# Fitting a helical minibinder to a hydrophobic patch on a DUF3291 protein

This site on a DUF3291 domain-containing protein is mostly leucine, valine and proline, with basic residues nearby. Such hydrocarbon side chains offer no hydrogen-bonding partners, so the chemical problem is to cover them closely without crowding them or stranding polar groups away from water.

Target sequence: MPTLGWITPHPAPANTRVYVMASRFELKSLSDVPKFLVHSLRSWSQVKTARGVYGASLVAQPLRRTFFTLSAWQDRDTLFAYAKTDPHLTSMRASRAACRRSTFVYWEADSAELPISWDEAKRRLDAKAREDAAQSGHAA

Starting binder, 63 residues: DVKIIFRLFFGGDDPNFERLYRKFKRTGSPDAKEELKSYLDDNHFEGYSEEEKKVVLEAFFLL

Structure prediction before any mutation:
């Protein structure tokens, strides 16, 4: 069950393409969890007022050291403008050192597909993680 | 949000904890901090390892 259920800060217009991002962060240790969790909640507050966001959801499993995000945006530029703005920018830099593994996947969807299901998001994240592992393990 | 973190770890709401948490945030006092720790020990930490308790407490104190 998502920890923060799907929100719709701005409804997407009918018959519109949207840009979707999903992420999974796996932390190195339990000691990394408190700071990561608090940063995640601060980013959540930021996304609720971000320009061009059509939806967002978050799954946090802190005692399993695993966090998922899911969001839908007007377009790629809108998402990346949010990502480059504090506190999200600072939180991502700090969070990267804490992660054993982080997986990001992006795709386009029709606005009629919102809210994006966590089953679809997790399927895409699993596929991307396998692809990333193959690339990292190339030329061993 | 104290309610979100509480639900993540414990699966419900506890208005008494929220009251004690607000007291801690308002005062910042060591006594209020210890009261929160004791409350969780007495009411919510059943089955938690010491490392897990530390994670939960640090999350609330960072918030």

Every structure and outcome here comes from computationally modelling and evaluating the complex, not from measurement. Mutations are always in the binder, and each variant is built on and compared with the current lead, the best design up to that point.

## Helices 1 and 4 across the patch

Ala59Thr changes a helix 4 residue that rests on the target's Pro34. It is predicted to strengthen binding and becomes the current lead. Threonine keeps Pro34 and also reaches the target's Leu37, while binder Val55 picks up the target's Leu63. The branched side chain probably fills space that alanine leaves open.

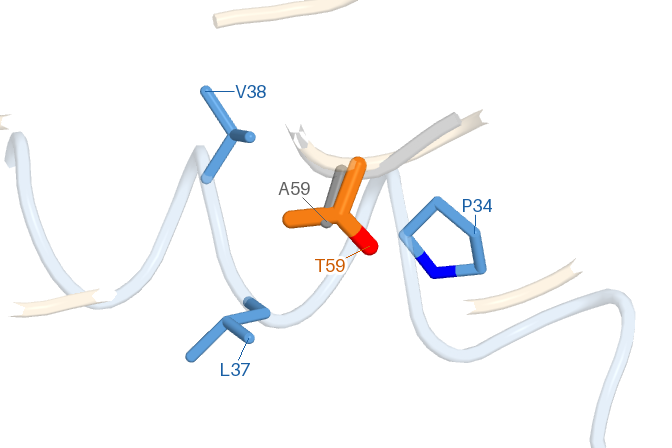
Ala59Thr beside target Pro34, Leu37 and Val38, with the old side chain gray, the new one orange and the target's residues blue. In every panel, a dashed line is a polar contact in that particular model; a bond that most other predictions lack is treated as absent in the text.

The next variant combines Phe9Ile, Tyr48Met and Val55Met. Phe9, on helix 1, covers the target's Leu37, Pro62 and Leu63; loop residue Tyr48 also meets that Leu63; and Val55 sits against the target's Leu30, Val33, Pro34 and Leu63. The combination is a poorer predicted binder. Ile9 retains only Leu37, Met48 keeps its partner, and Met55 trades Leu30 and Leu63 for Pro62. Losing the ring's reach is a plausible cause, though the mutations cannot be separated.

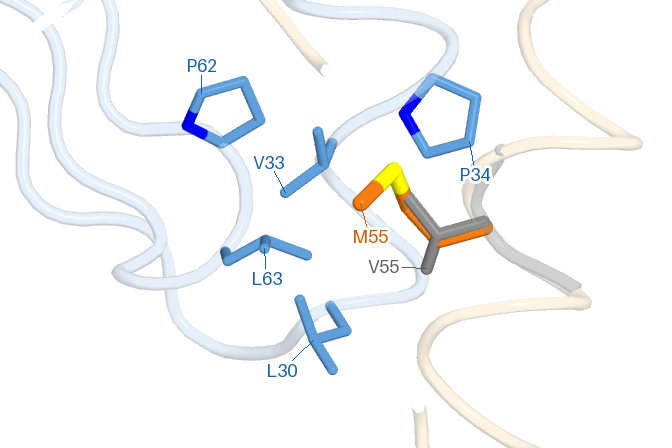
Val55Met with target Leu30, Val33, Pro34, Pro62 and Leu63.

Val55Met returns with Phe9Tyr and Leu62Tyr. Phe9 and Val55 start from the same contacts, and binder Leu62 lies on the target's Pro34 and Lys35. The prediction is essentially unchanged, so the lead stays. Met55 keeps valine's partners, and Tyr9 holds Leu37 and Pro62, but both it and Tyr48 lose the target's Leu63. Tyr62 leaves Pro34, meets Val38 and hydrogen-bonds to the target's His39. Gains and losses may cancel.

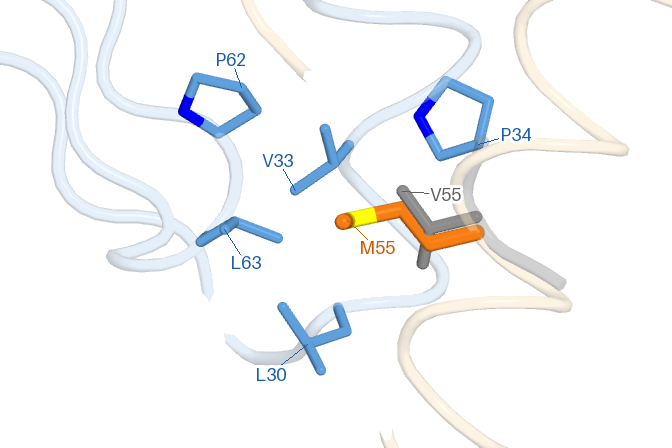
Val55Met among target Leu30, Val33, Pro34, Pro62 and Leu63.

## Helix 2

Asn16Thr alters a residue with no consistent target contact. It is predicted to be harmless but brings no gain, and is not kept. Threonine also stays clear of the target, which probably explains the indifference.

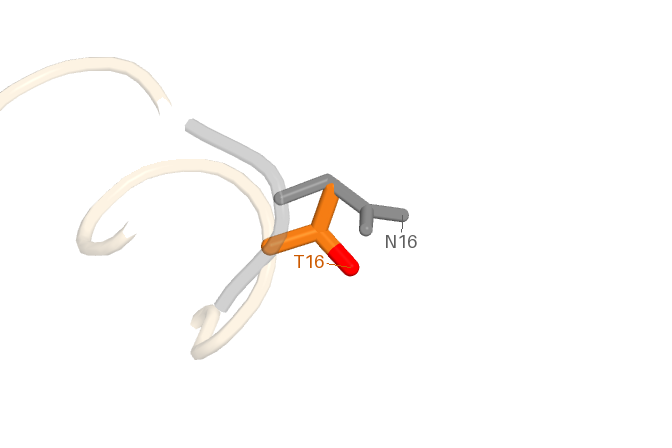
Asn16Thr, with no target residue near enough to draw.

## The middle of the interface

Leu8Trp replaces a helix 1 leucine lying against the target's Leu37 and Ala60. This variant comes out behind in the prediction. Tryptophan keeps both partners and adds the target's Pro2, Leu4, Leu41, Leu58 and Pro62, but binder Val55 loses the target's Leu63. The bulky ring may prop the binder out of position. Touching more residues need not mean fitting better.

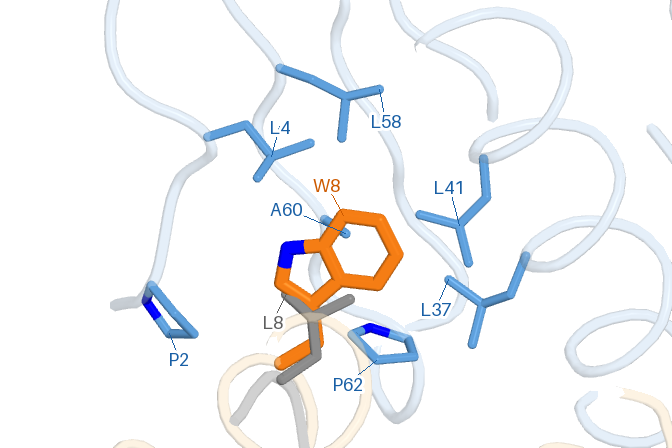
Leu8Trp amid target Pro2, Leu4, Leu37, Leu41, Leu58, Ala60 and Pro62.

Val55Lys changes the valine nestled among the target's Leu30, Val33, Pro34 and Leu63. It is predicted to be very harmful. No reliable bound arrangement emerges, so the reason is an inference: a charged amine among these nonpolar groups would give up water with nothing to compensate.

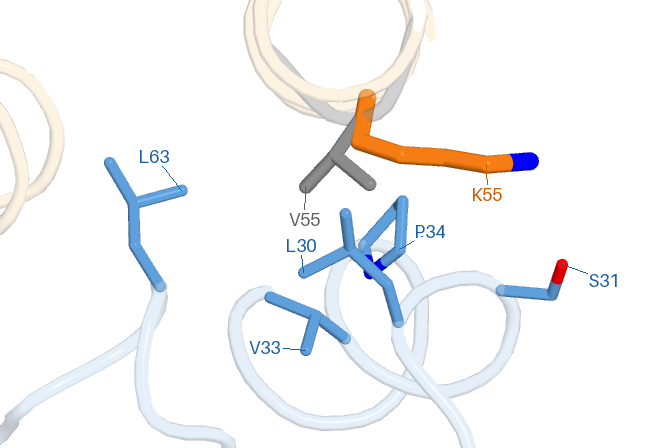
Val55Lys near target Leu30, Ser31, Val33, Pro34 and Leu63.

Leu8Val, Glu58Tyr and Leu62Gln come together. On the target, Leu8 touches Leu37 and Ala60, Glu58 touches Pro34, and Leu62 touches Pro34 and Lys35. The calculation strongly disfavors the trio. Val8 keeps its partners and adds Thr3 and Pro62, and Tyr58 stays on Pro34, but Gln62 has no lasting contact. Lost nonpolar cover at 62 is one suspect, although no mutation can be blamed alone.

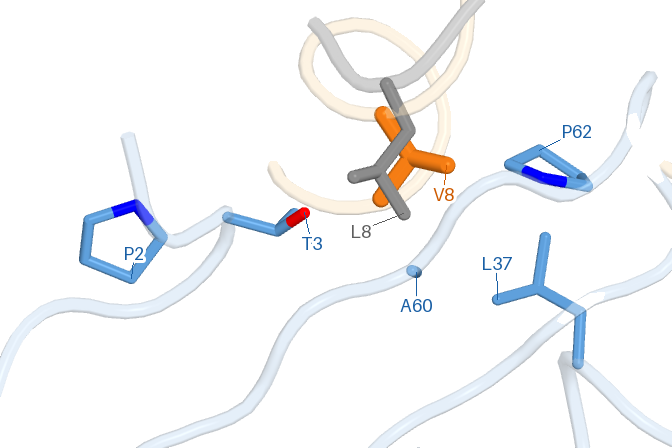
Leu8Val with target Pro2, Thr3, Leu37, Ala60 and Pro62.

Ile5Val removes one carbon from a helix 1 side chain that contacts the target's Leu37 and Leu41. It is favored by the calculation and becomes the current lead. Valine only grazes Leu41, and binder Ile4 loses that residue too. The contacts do not explain the gain; relief of crowding is one possibility.

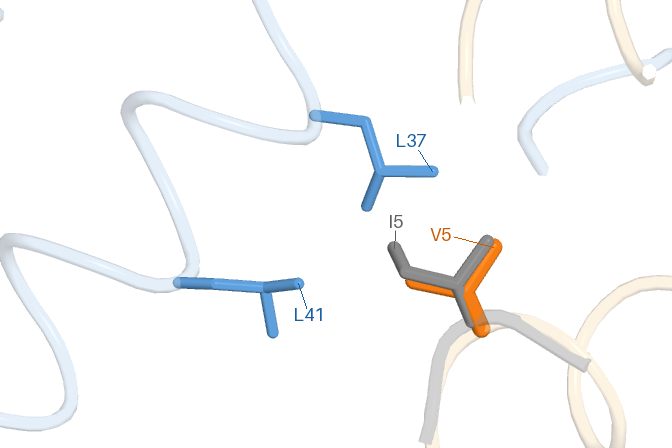
Ile5Val beside target Leu37 and Leu41.

Another variant carries Leu8Pro, Phe9Ile and Glu51Gln. In the current lead, Leu8 meets the target's Thr3, Leu37 and Ala60, Phe9 spans its Leu37, Pro62 and Leu63, and Glu51 leans on its Leu30. The set is predicted to weaken binding greatly, and the model finds no dependable placement. Proline lacks the backbone NH a helix needs and may distort helix 1, but the other mutations could contribute.

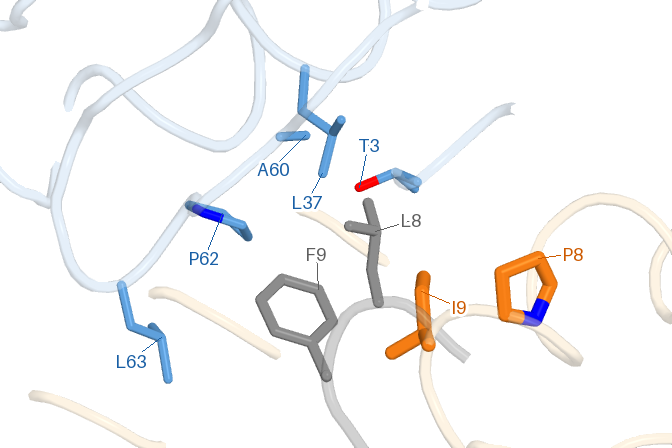
Phe9Ile and Leu8Pro laid onto the earlier design's pose, with target Thr3, Leu37, Ala60, Pro62 and Leu63.

Leu8Ile is tried with Arg22Ala and Val55Ala. Leu8 again starts on the target's Thr3, Leu37 and Ala60, Arg22 on helix 2 has no regular partner, and Val55 sits on the target's Leu30, Val33, Pro34 and Leu63. This is a better predicted binder, and all three mutations pass into the current lead. Ile8 exchanges Leu37 for Pro62, Ala22 stays off the target, and Ala55 merely brushes Leu30 and Pro34. The reshaped surface may seat more comfortably, but the credit belongs to the set.

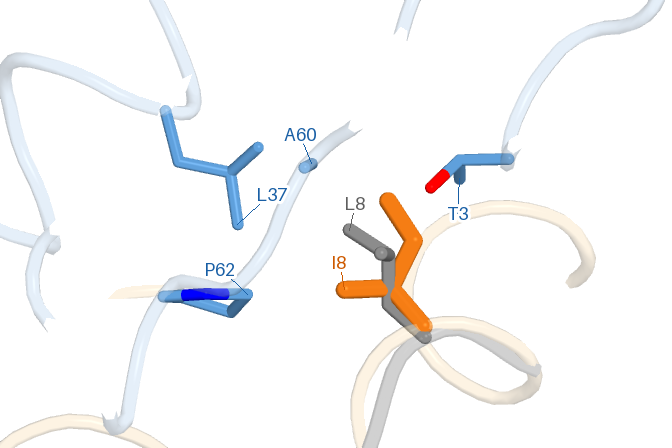
Leu8Ile with target Thr3, Leu37, Ala60 and Pro62.

## The termini and outer positions

Asp1Met changes the binder's first residue, which has no stable hold on the target. The prediction stays level, and the lead is retained. Met1 and binder Ile4 now reach the target's Leu41, and binder Leu62 reaches its Val38. Contacts from a chain end may be too loose to matter.

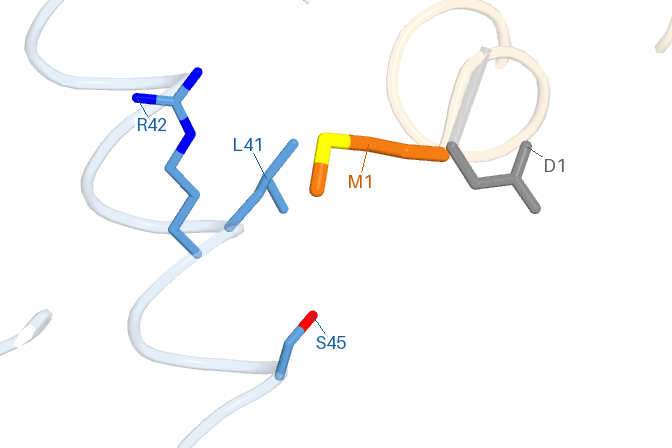
Asp1Met near target Leu41, Arg42 and Ser45.

Asp31Ala and Asp41Glu, on helix 3 and clear of the target, are combined with Glu58Ala, where glutamate touches the target's Pro34. Together they are predicted to be harmless, without displacing the lead. The helix 3 positions remain out of contact, and Ala58 still meets Pro34, suggesting that this contact needs no carboxylate.

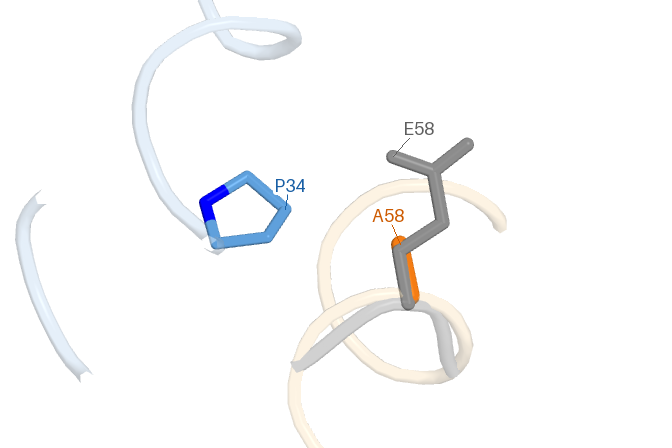
Glu58Ala beside target Pro34.

Leu63Arg replaces the binder's terminal leucine, which just skims the target's Val38. It is predicted to weaken binding. Arginine finds no steady partner, although binder Leu62 gains Val38. So faint a lost contact hardly explains the result; a positive charge may be unwelcome near the target's Lys35 and Arg42.

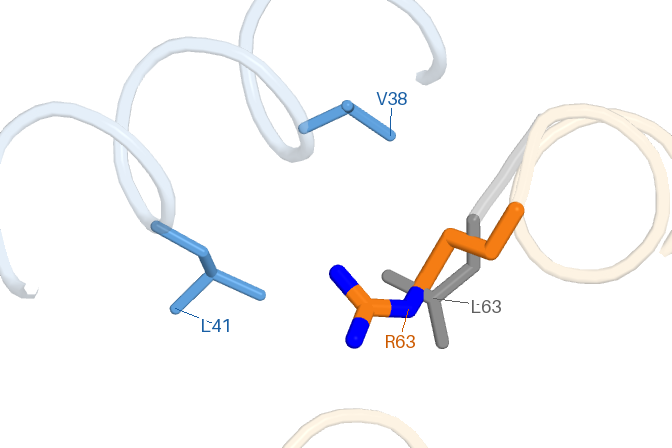
Leu63Arg with target Val38 and Leu41.

Asn16Thr is tested on the current lead, where Asn16 still sits apart from the target. Again the calculation is indifferent, and the mutation is left out. Thr16 makes no contact, and binder Glu51 slips off the target's Leu30 at no evident cost.

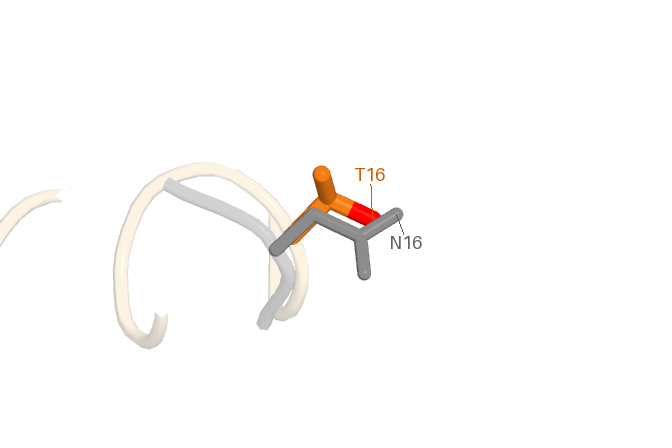
Asn16Thr, with no target residue within drawing range.

## Along helix 4

Leu62Glu swaps the binder leucine lying on the target's Pro34 and Lys35 for an acid. The calculation disfavors it. Glutamate stays against Lys35, with no salt bridge evident, and loses Pro34. Nonpolar cover seems worth more here than an opposite charge. That fits glutamine's disengagement earlier, and tyrosine may have offset its own loss of Pro34 through Val38 and His39.

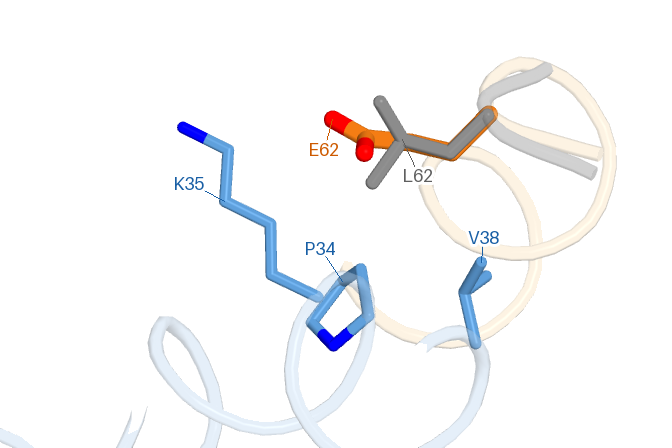
Leu62Glu beside target Pro34, Lys35 and Val38.

Glu51Trp changes the glutamate resting on the target's Leu30. It is a poorer predicted binder. Despite its size, tryptophan hardly reaches Leu30. The rigid ring probably cannot lie where the flexible glutamate does, so its hydrophobic surface goes unused.

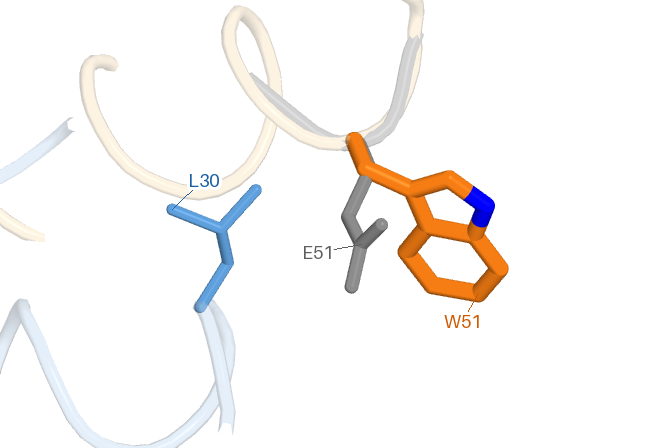
Glu51Trp next to target Leu30.

Pro30Glu, Glu52Gln and Glu58Ala form the next variant. Binder Pro30, on helix 3, is off the interface, Glu52 touches the target's Leu63, and Glu58 its Pro34. The variant comes out even in the prediction and is not adopted. Glu30 makes no contact, Gln52 and Ala58 keep the same partners, and binder Leu62 adds the target's Val38. These contacts probably rely on side-chain carbons rather than charge.

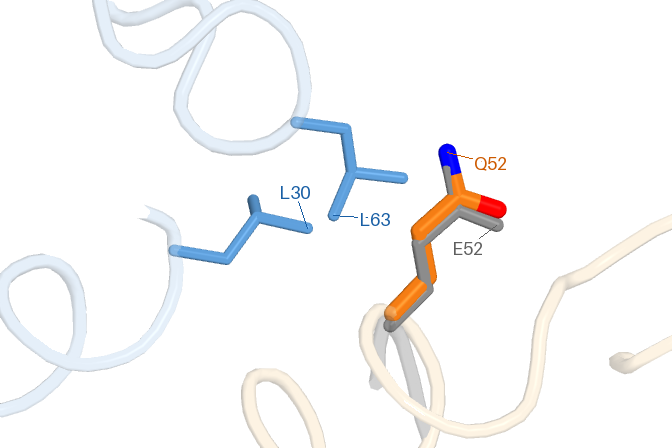
Glu52Gln with target Leu30 and Leu63.

## The resulting complex

The best design overall carries Ile5Val, Leu8Ile, Arg22Ala, Val55Ala and Ala59Thr. It is a far better predicted binder than the starting design, and its interface is modelled with confidence.

Final sequence: DVKIVFRIFFGGDDPNFERLYAKFKRTGSPDAKEELKSYLDDNHFEGYSEEEKKAVLETFFLL

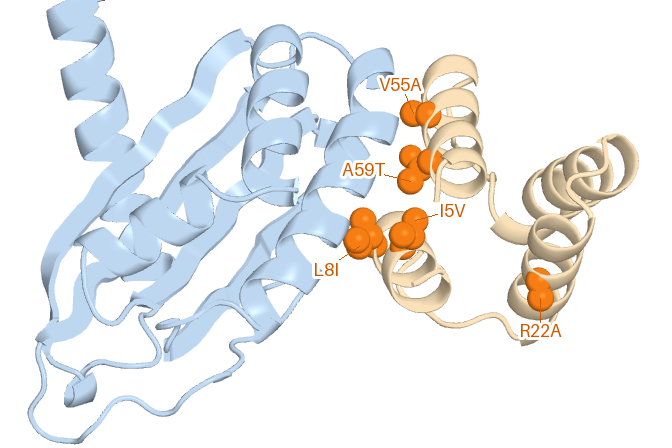
The whole final complex, with the target pale blue, the binder pale orange and side chains that differ from the start as orange spheres.

## What this target wants from a binder

The predictions favor a closely fitted, mostly nonpolar face built from helices 1 and 4. On helix 1, Ile4 meets the target's Leu4, Ile8 its Thr3, Ala60 and Pro62, and Phe9 its Leu37, Pro62 and Leu63. They point to a medium aliphatic side chain at 8, valine over isoleucine at 5, and an aromatic ring at 9, though positions 8 and 9 are judged mainly from combined mutations.

On helix 4, they favor threonine at 59 to span the target's Pro34 and Leu37, and leucine at 62 over its Pro34 and Lys35. Position 55 appears to need a nonpolar residue, and alanine suffices in the best combination. Binder Tyr48, Glu51, Glu52 and Glu58 complete the rim, with charge seemingly dispensable at 52 and 58. The changes tried on helices 2 and 3 show no clear effect of their own.

The calculations argue against lysine at 55, glutamate at 62, arginine at 63, tryptophan at 8 or 51, and probably proline within helix 1. Throughout, predicted binding follows how well a side chain fits more than how much of the target it touches.